Designing a minibinder for a VOC domain-containing protein

The target is a VOC domain-containing protein, shown in whole or in part: MLDHLAIQCADVAASAAFYDGVLAALGGSRKLEFGPVIGYGDDRPDFWLGPSTGADFRESHIAFAAPDRAAVRAFFEAAVAAGAEVLHEPRLWPEYHPTYYGAFVRDPDGNNVEAVCHAPE

The starting binder has 68 residues: SPNRMTLADHRRLLRRIQAMPDGADFRDVRPILAFAVAGTPPLADRDPSGMNKAELVRLAEQVVEAAQ

Modelled complex:
């Protein structure tokens, strides 16, 4: 399983404003801060933001597990409140499987960030 | 720039690593040092993964030196 992920941010303050809201909807919070470096998680920091090296950007797709469909909707509303570009509103994705419920938005660097719940309503 | 680790940040990270016991859990400092190294071009290929305390201190010292 994934132990941790770190992303380079062009503007860490802007990314932190986005991730503070959307990860709170999923039960995450800042667990460690060191200068511009921020680690989010539930128990331990496992999702990290830090400064970009100025290297070329490549879009990543990052899907966060949501405990239920209400959390997917809360994630989406937090992203909209933060001014994020919407890729897909919360809905079922039967093309994946019958109970796949997910929403997709852009983070400030343009990554495709998803919240997904697999459980039935 | 507010979107970078400063010399003060690098010095503070070094001091934090130095203050940690030899047998301490370094899991939370390695990602921070990885960002510091990535932002320090002469050292950008260096990887703090698996380093013990003494190795982490030496790398953090090199980051401070390069940032001066």
């Amino acid at each position: 399983m994934l132990d941790h992920l770190a992303i380079q941010c062009a503007d860490v303050a802007a990314s932190a404003a986005f991730y503070d809201g959307v990860l709170a909807a999923l039960g995450g919070s800042r667990k460690l801060e060191f200068g511009p470096v921020i680690g989010y998680g539930d128990d331990r920091p496992d999702f990290w933001l830090g400064p970009s090296t100025g290297a070329d950007f490549r879009e990543s797709h990052i899907a966060f597990a949501a405990p239920d469909r209400a959390a997917v909707r809360a994630f989406f509303e937090a992203a909209v409140a933060a001014g994020a570009e919407v890729l897909h509103e919360p809905r079922l994705w039967p093309e994946y499987h019958p109970t796949y419920y997910g929403a997709f938005v852009r983070d400030p660097d343009g990554n495709n960030v998803e919240a997904v719940c697999h459980a039935p309503e | 720039s507010p979107n970078r680790m400063t010399l003060a940040d690098h010095r503070r990270l070094l001091r934090r690593i130095q203050a940690m016991p030899d047998g301490a859990d370094f899991r939370d400092v390695r990602p921070i040092l990885a960002f510091a190294v990535a932002g320090t071009p002469p050292l950008a290929d260096r990887d703090p993964s698996g380093m013990n305390k003494a190795e982490l201190v030496r790398l953090a010292e090199q980051v401070v030196e390069a940032a001066q």

All structures and binding effects below are computed predictions, not measurements.

The starting binder is our initial reference, and the first design gives it N3→H/R27→L. Predicted affinity is lower. Loop residue N3 hydrogen bonds to the backbone of target C9, A10 and V12, whereas histidine only grazes target P51. In helix 2, leucine keeps R27's contact with target R44 without the like charge, and binder D25 gains a salt bridge there. The loop's losses are the likelier cause, though neither mutation is tested alone.

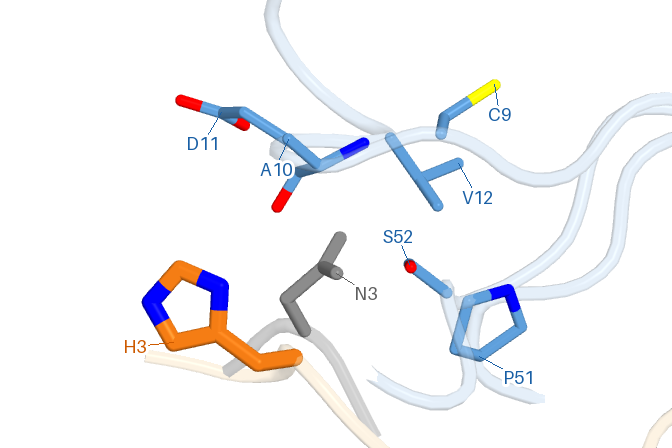
N3→H near target C9, A10, V12 and P51, with the old side chain gray, the new one orange and target residues blue. The close-ups each come from a single predicted structure, whose polar contacts are dashed; the discussion ignores those that don't recur across predictions.

With D9→Y/G39→N, predicted affinity falls. In helix 1, D9 only skims target F34, G35 and P36; tyrosine lies against them and hydrogen bonds to the F34 backbone. In helix 2, N39 bonds to the backbone of target P51. However, binder N3 loses its bonds to target C9 and A10, so local gains can come with losses elsewhere.

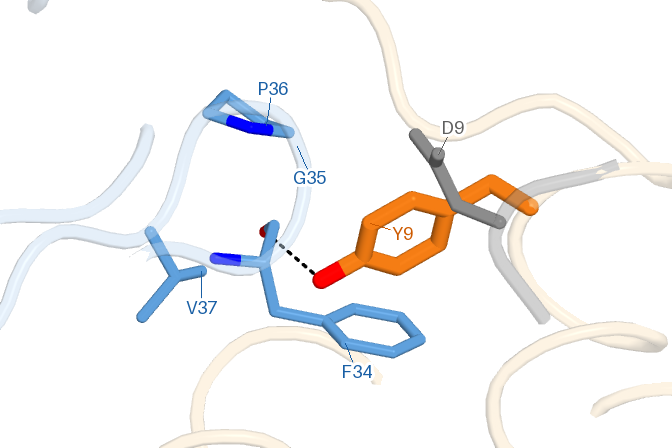
D9→Y beside target F34, G35 and P36.

N3→D leaves predicted affinity about the same. Aspartate keeps the backbone bond to target V12, gives up those to C9 and A10, and sits near the like charge of target D11. The full set of bonds therefore seems dispensable, at least with a side chain of asparagine's shape.

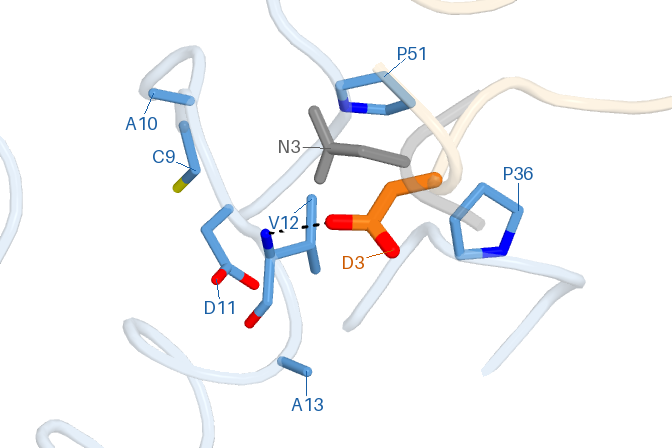
N3→D with target C9, A10, D11 and V12.

Predicted affinity drops with D9→R. Arginine rests against target G35 and P36, while binder N3 loses its bonds to target C9 and A10 and binder M5 leaves target V37. As with tyrosine, a larger residue here may unsettle the binder's N-terminal loop.

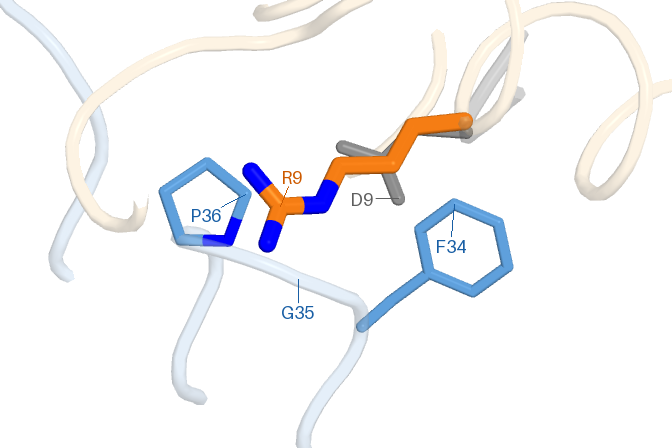
D9→R beside target F34, G35 and P36.

For R12→N/F35→L, predicted affinity is far lower, and the complex cannot be modelled reliably. In the reference, R12 of helix 1 touches target F34, and F35 of helix 2 nestles among target A6, I7, V37, L49, G50 and P51. Shrinking both side chains may remove too much packing, but we cannot separate their effects.

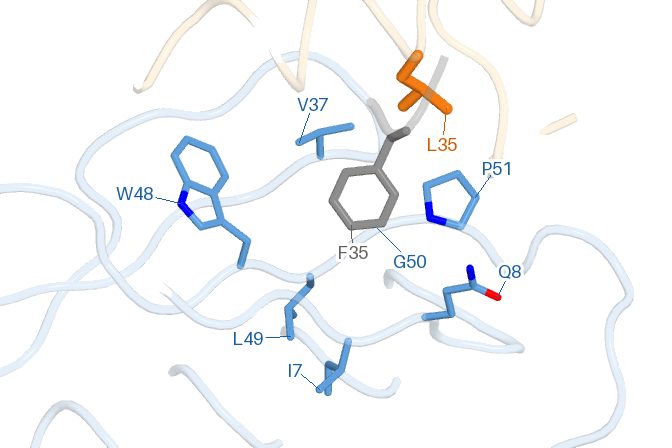
F35→L among target I7, V37, L49, G50 and P51.

The design P2→S/M5→S has lower predicted affinity. In the N-terminal loop, P2 brushes target P36 and M5 covers target F34, P36 and V37. Neither serine holds a lasting contact, and binder N3 again loses bonds. Small polar side chains seem a poor match for this nonpolar patch.

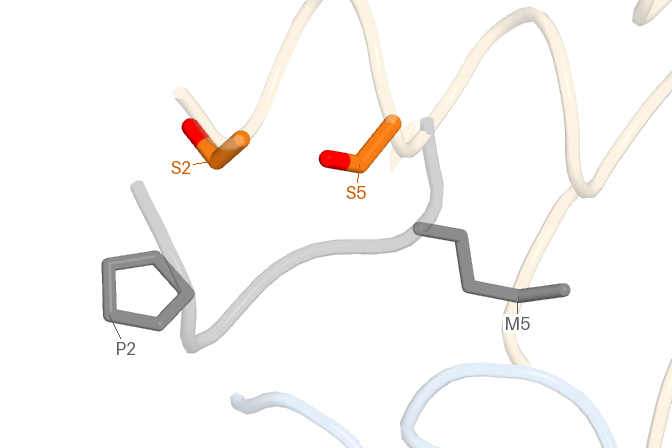
P2→S/M5→S, with the old binder laid onto the new pose and no target residue close enough to draw.

L13→F/P31→F lowers predicted affinity sharply. Position 13, in helix 1, still touches target F34. In helix 2, P31 meets target W48, and phenylalanine extends that contact to target H4 and A6. Binder M5 leaves target F34 and binder R27 leaves target R44, but these shifts do not explain so large a fall. One or both rings may be too bulky.

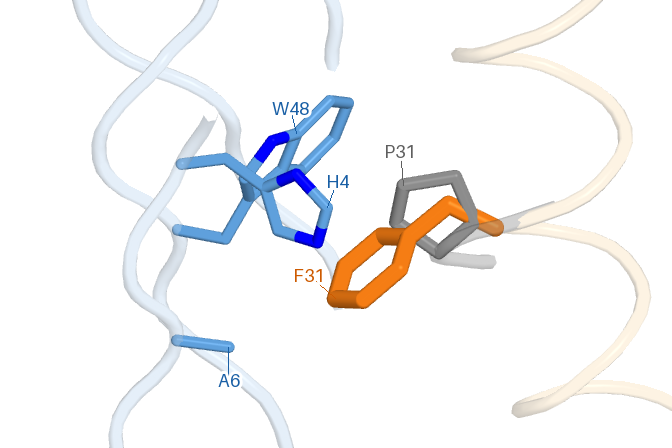
P31→F with target H4, A6 and W48.

Predicted affinity is also much lower with L13→K/F35→Q, for which no dependable binding geometry emerges. Lysine puts a charge where leucine met target F34, and glutamine puts an amide in the largely nonpolar site by target V37 and L49. Polar groups are costly to bury without partners, so either could be responsible.

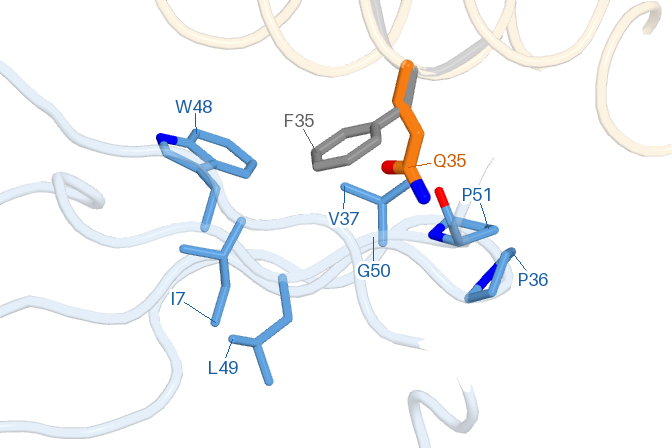
F35→Q near target V37, L49 and P51, with the variant laid onto the earlier design's pose.

With P31→V, predicted affinity is higher. Valine keeps the contact with target W48 and, unlike proline, has a backbone NH for helical hydrogen bonding. Binder R12 gains a bond to the backbone of target E33 and binder R16 reaches target L32, while a few other contacts lapse. A compact nonpolar residue may seat helix 2 better. This design becomes the reference, and V31 is carried forward.

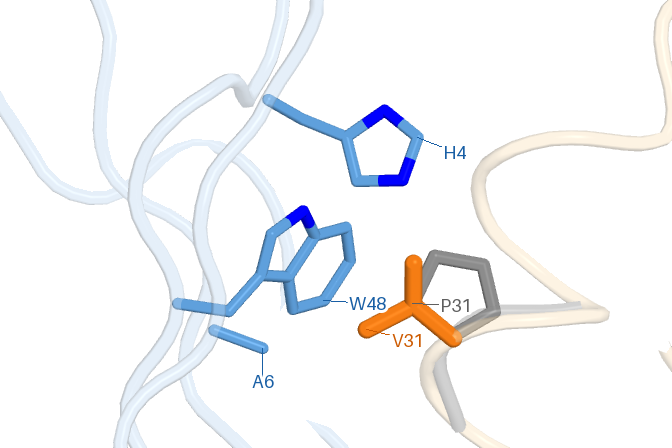
P31→V with target H4, A6 and W48.

I32→M/F35→Y gives lower predicted affinity. In helix 2, methionine keeps isoleucine's contacts with target L32, F34 and W48 but misses V37. Tyrosine keeps the ring's packing and adds backbone bonds to target I7 and G50. Meanwhile binder R12 loses its bond and binder R16 leaves target L32 and F34, which may outweigh the gains.

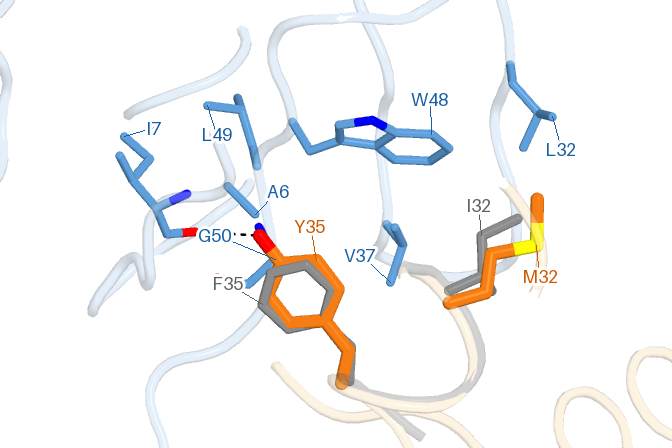
I32→M/F35→Y among target A6, I7, L32, V37, W48 and G50.

Predicted affinity hardly changes with R12→I. Isoleucine still lies against target F34 but cannot bond to the backbone of target E33. This suggests that nonpolar contact with the ring is enough here, without arginine's charge.

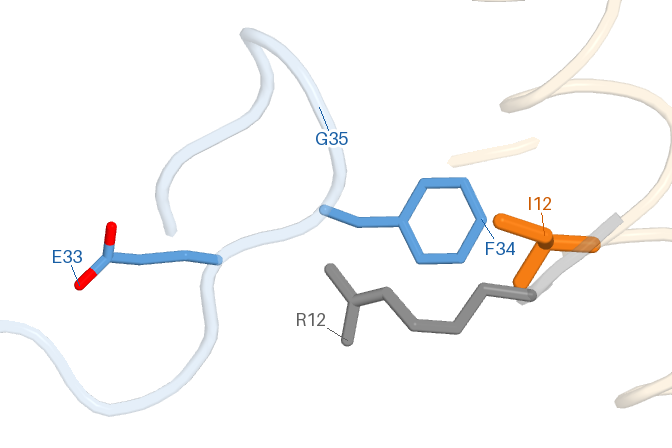
R12→I beside target E33 and F34.

D9→P reduces predicted affinity. Proline turns a glancing contact with target G35 into a firmer one, while binder I32 leaves target L32. These small changes explain little; proline may instead strain helix 1. Every design replacing D9 has fallen short, so aspartate could matter to the binder's own structure.

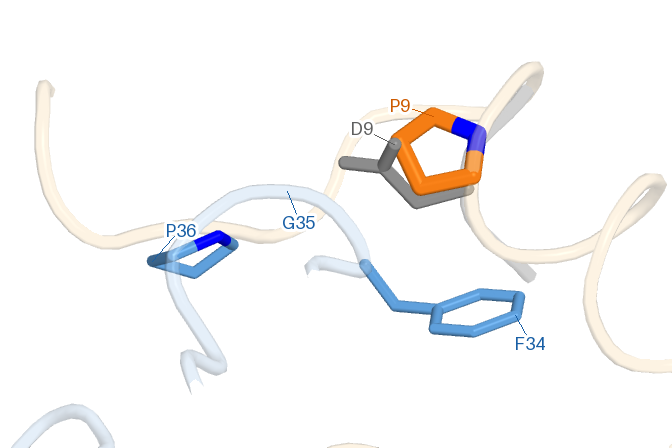
D9→P beside target F34, G35 and P36.

For R4→Y/F35→I, predicted affinity is essentially unchanged. Loop position 4 stays at the fringe, near target P36. Isoleucine retains only target V37 from the broad contact of F35, while binder D9 gains target F34. The contacts do not explain this tolerance, but a ring at 35 is evidently not required in every setting.

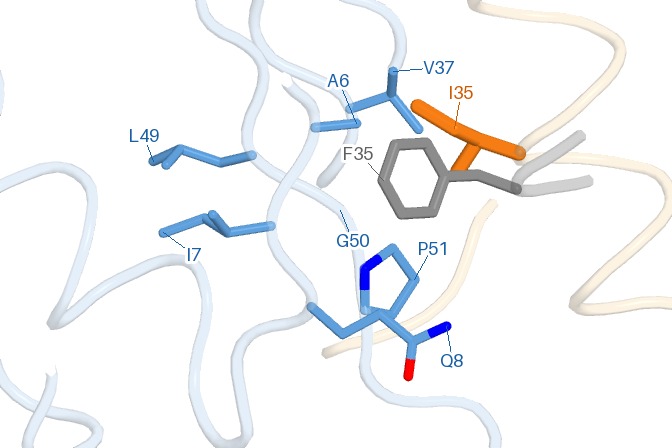
F35→I among target A6, V37, L49, G50 and P51.

M5→I/F35→L has lower predicted affinity. I5 keeps target P36 and V37 and adds P51, but L35 holds only target V37 and G50, and binder R12 loses its backbone bond. Thinner packing at 35 may contribute, although isoleucine was tolerated there with even less, so the cause is uncertain.

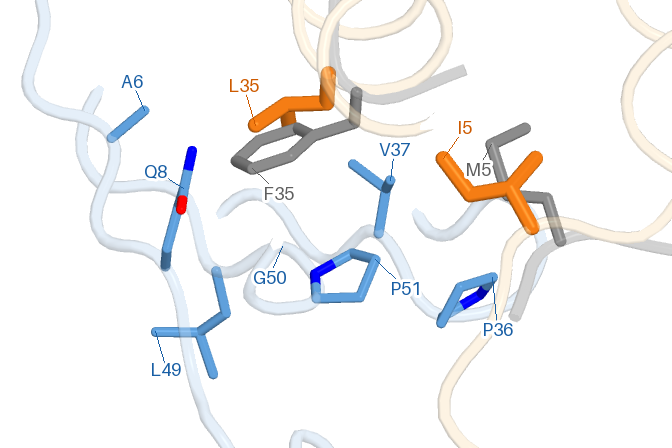
M5→I/F35→L near target A6, P36, V37, G50 and P51.

After L13→I, predicted affinity stays about level. Both isomers touch target F34; binder D9 gains a bond to the backbone of target G35, and binder I32 leaves target L32. Either aliphatic shape appears to suit the ring.

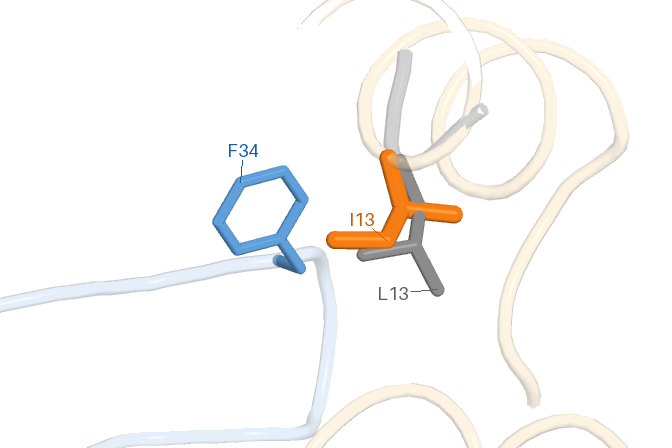
L13→I against target F34.

Predicted affinity is lower for D28→L. In helix 2, aspartate touches target L32, P45 and W48 and forms a salt bridge with target R44. Leucine keeps the packing but cannot pair with the charge. The lost salt bridge is the simplest explanation, though contacts in helix 1 also loosen.

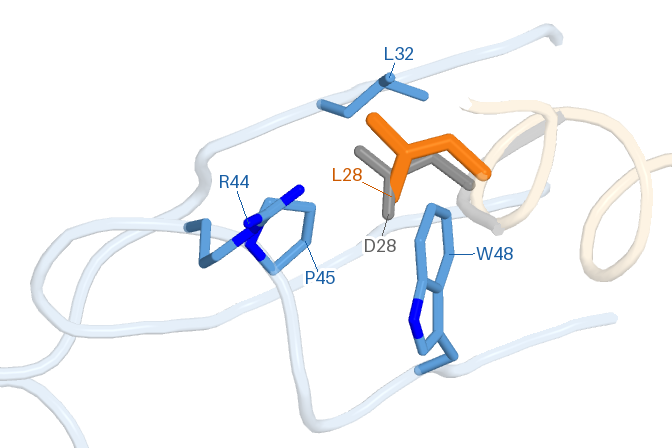
D28→L with target L32, R44, P45 and W48.

N3→Y/I32→F brings a steep fall in predicted affinity, with no trustworthy model of the complex. Large rings replace the asparagine that bonds to the target's C9, A10 and V12 backbone and the isoleucine set among target L32, F34, V37 and W48. Crowding at either site is plausible.

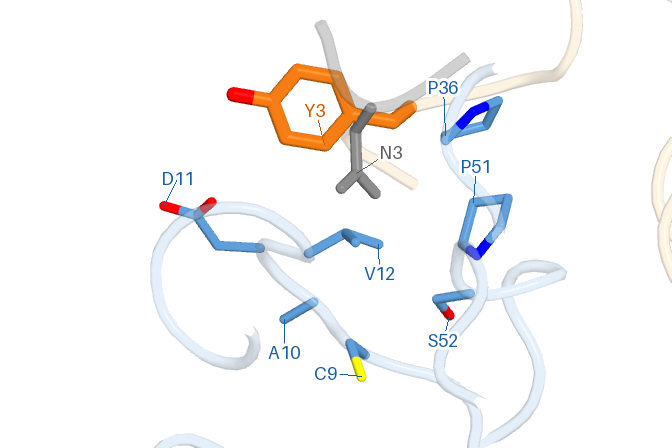
N3→Y near target C9, A10, D11 and V12.

R16→V/G50→R raises predicted affinity. In helix 1, arginine lay against target L32 and F34, whereas valine only grazes F34. Binder position 50, in a loop, has no persistent target contact before or after. Binder N3, M5 and R27 regain target D11, F34 and R44, respectively, while other contacts disappear. The interface does not clearly explain the gain, and neither mutation can take sole credit. Both are kept.

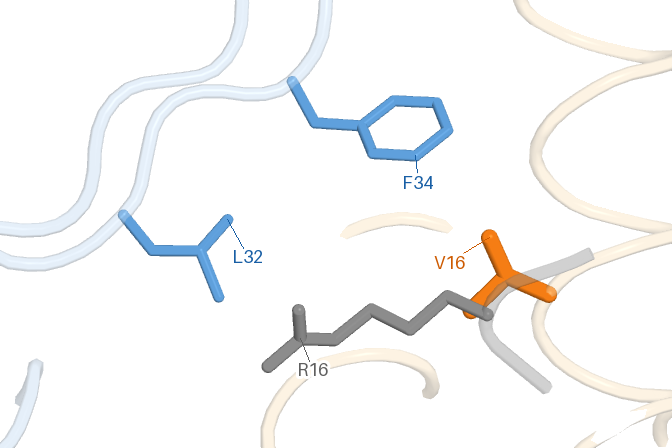
R16→V beside target L32 and F34.

This last reference, carrying R16→V/P31→V/G50→R, is the best design overall, with a confidently modelled interface and much higher predicted affinity than the start: SPNRMTLADHRRLLRVIQAMPDGADFRDVRVILAFAVAGTPPLADRDPSRMNKAELVRLAEQVVEAAQ

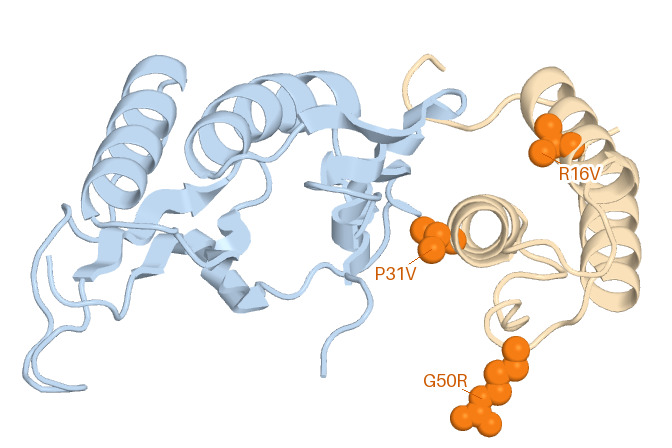
The final complex, with the target pale blue, the binder pale orange and side chains that differ from the start as orange spheres.

The predictions favor a binder that covers the target's nonpolar surface with moderately sized side chains. Helix 2 supplies much of this: V31 against target H4 and W48, I32 against target F34 and W48, and F35 in the site around target V37, L49 and P51. Position 35 seems to need a nonpolar residue, with phenylalanine best supported and isoleucine tolerated in one pairing. Binder M5, R12 and L13 gather around target F34, and isoleucine serves about equally at 12 or 13.

On the polar side, the predictions favor an acidic residue at binder position 28 facing target R44, asparagine or aspartate at 3 beside the backbone of target V12, and keeping binder D9. They argue against proline at 9 or 31 and, from paired mutations only, against rings at 3, 13, 31 and 32 or serine, lysine and glutamine at 5, 13 and 35, respectively. Added contacts alone are no guide to higher predicted affinity, so each mutation should be judged across the whole interface.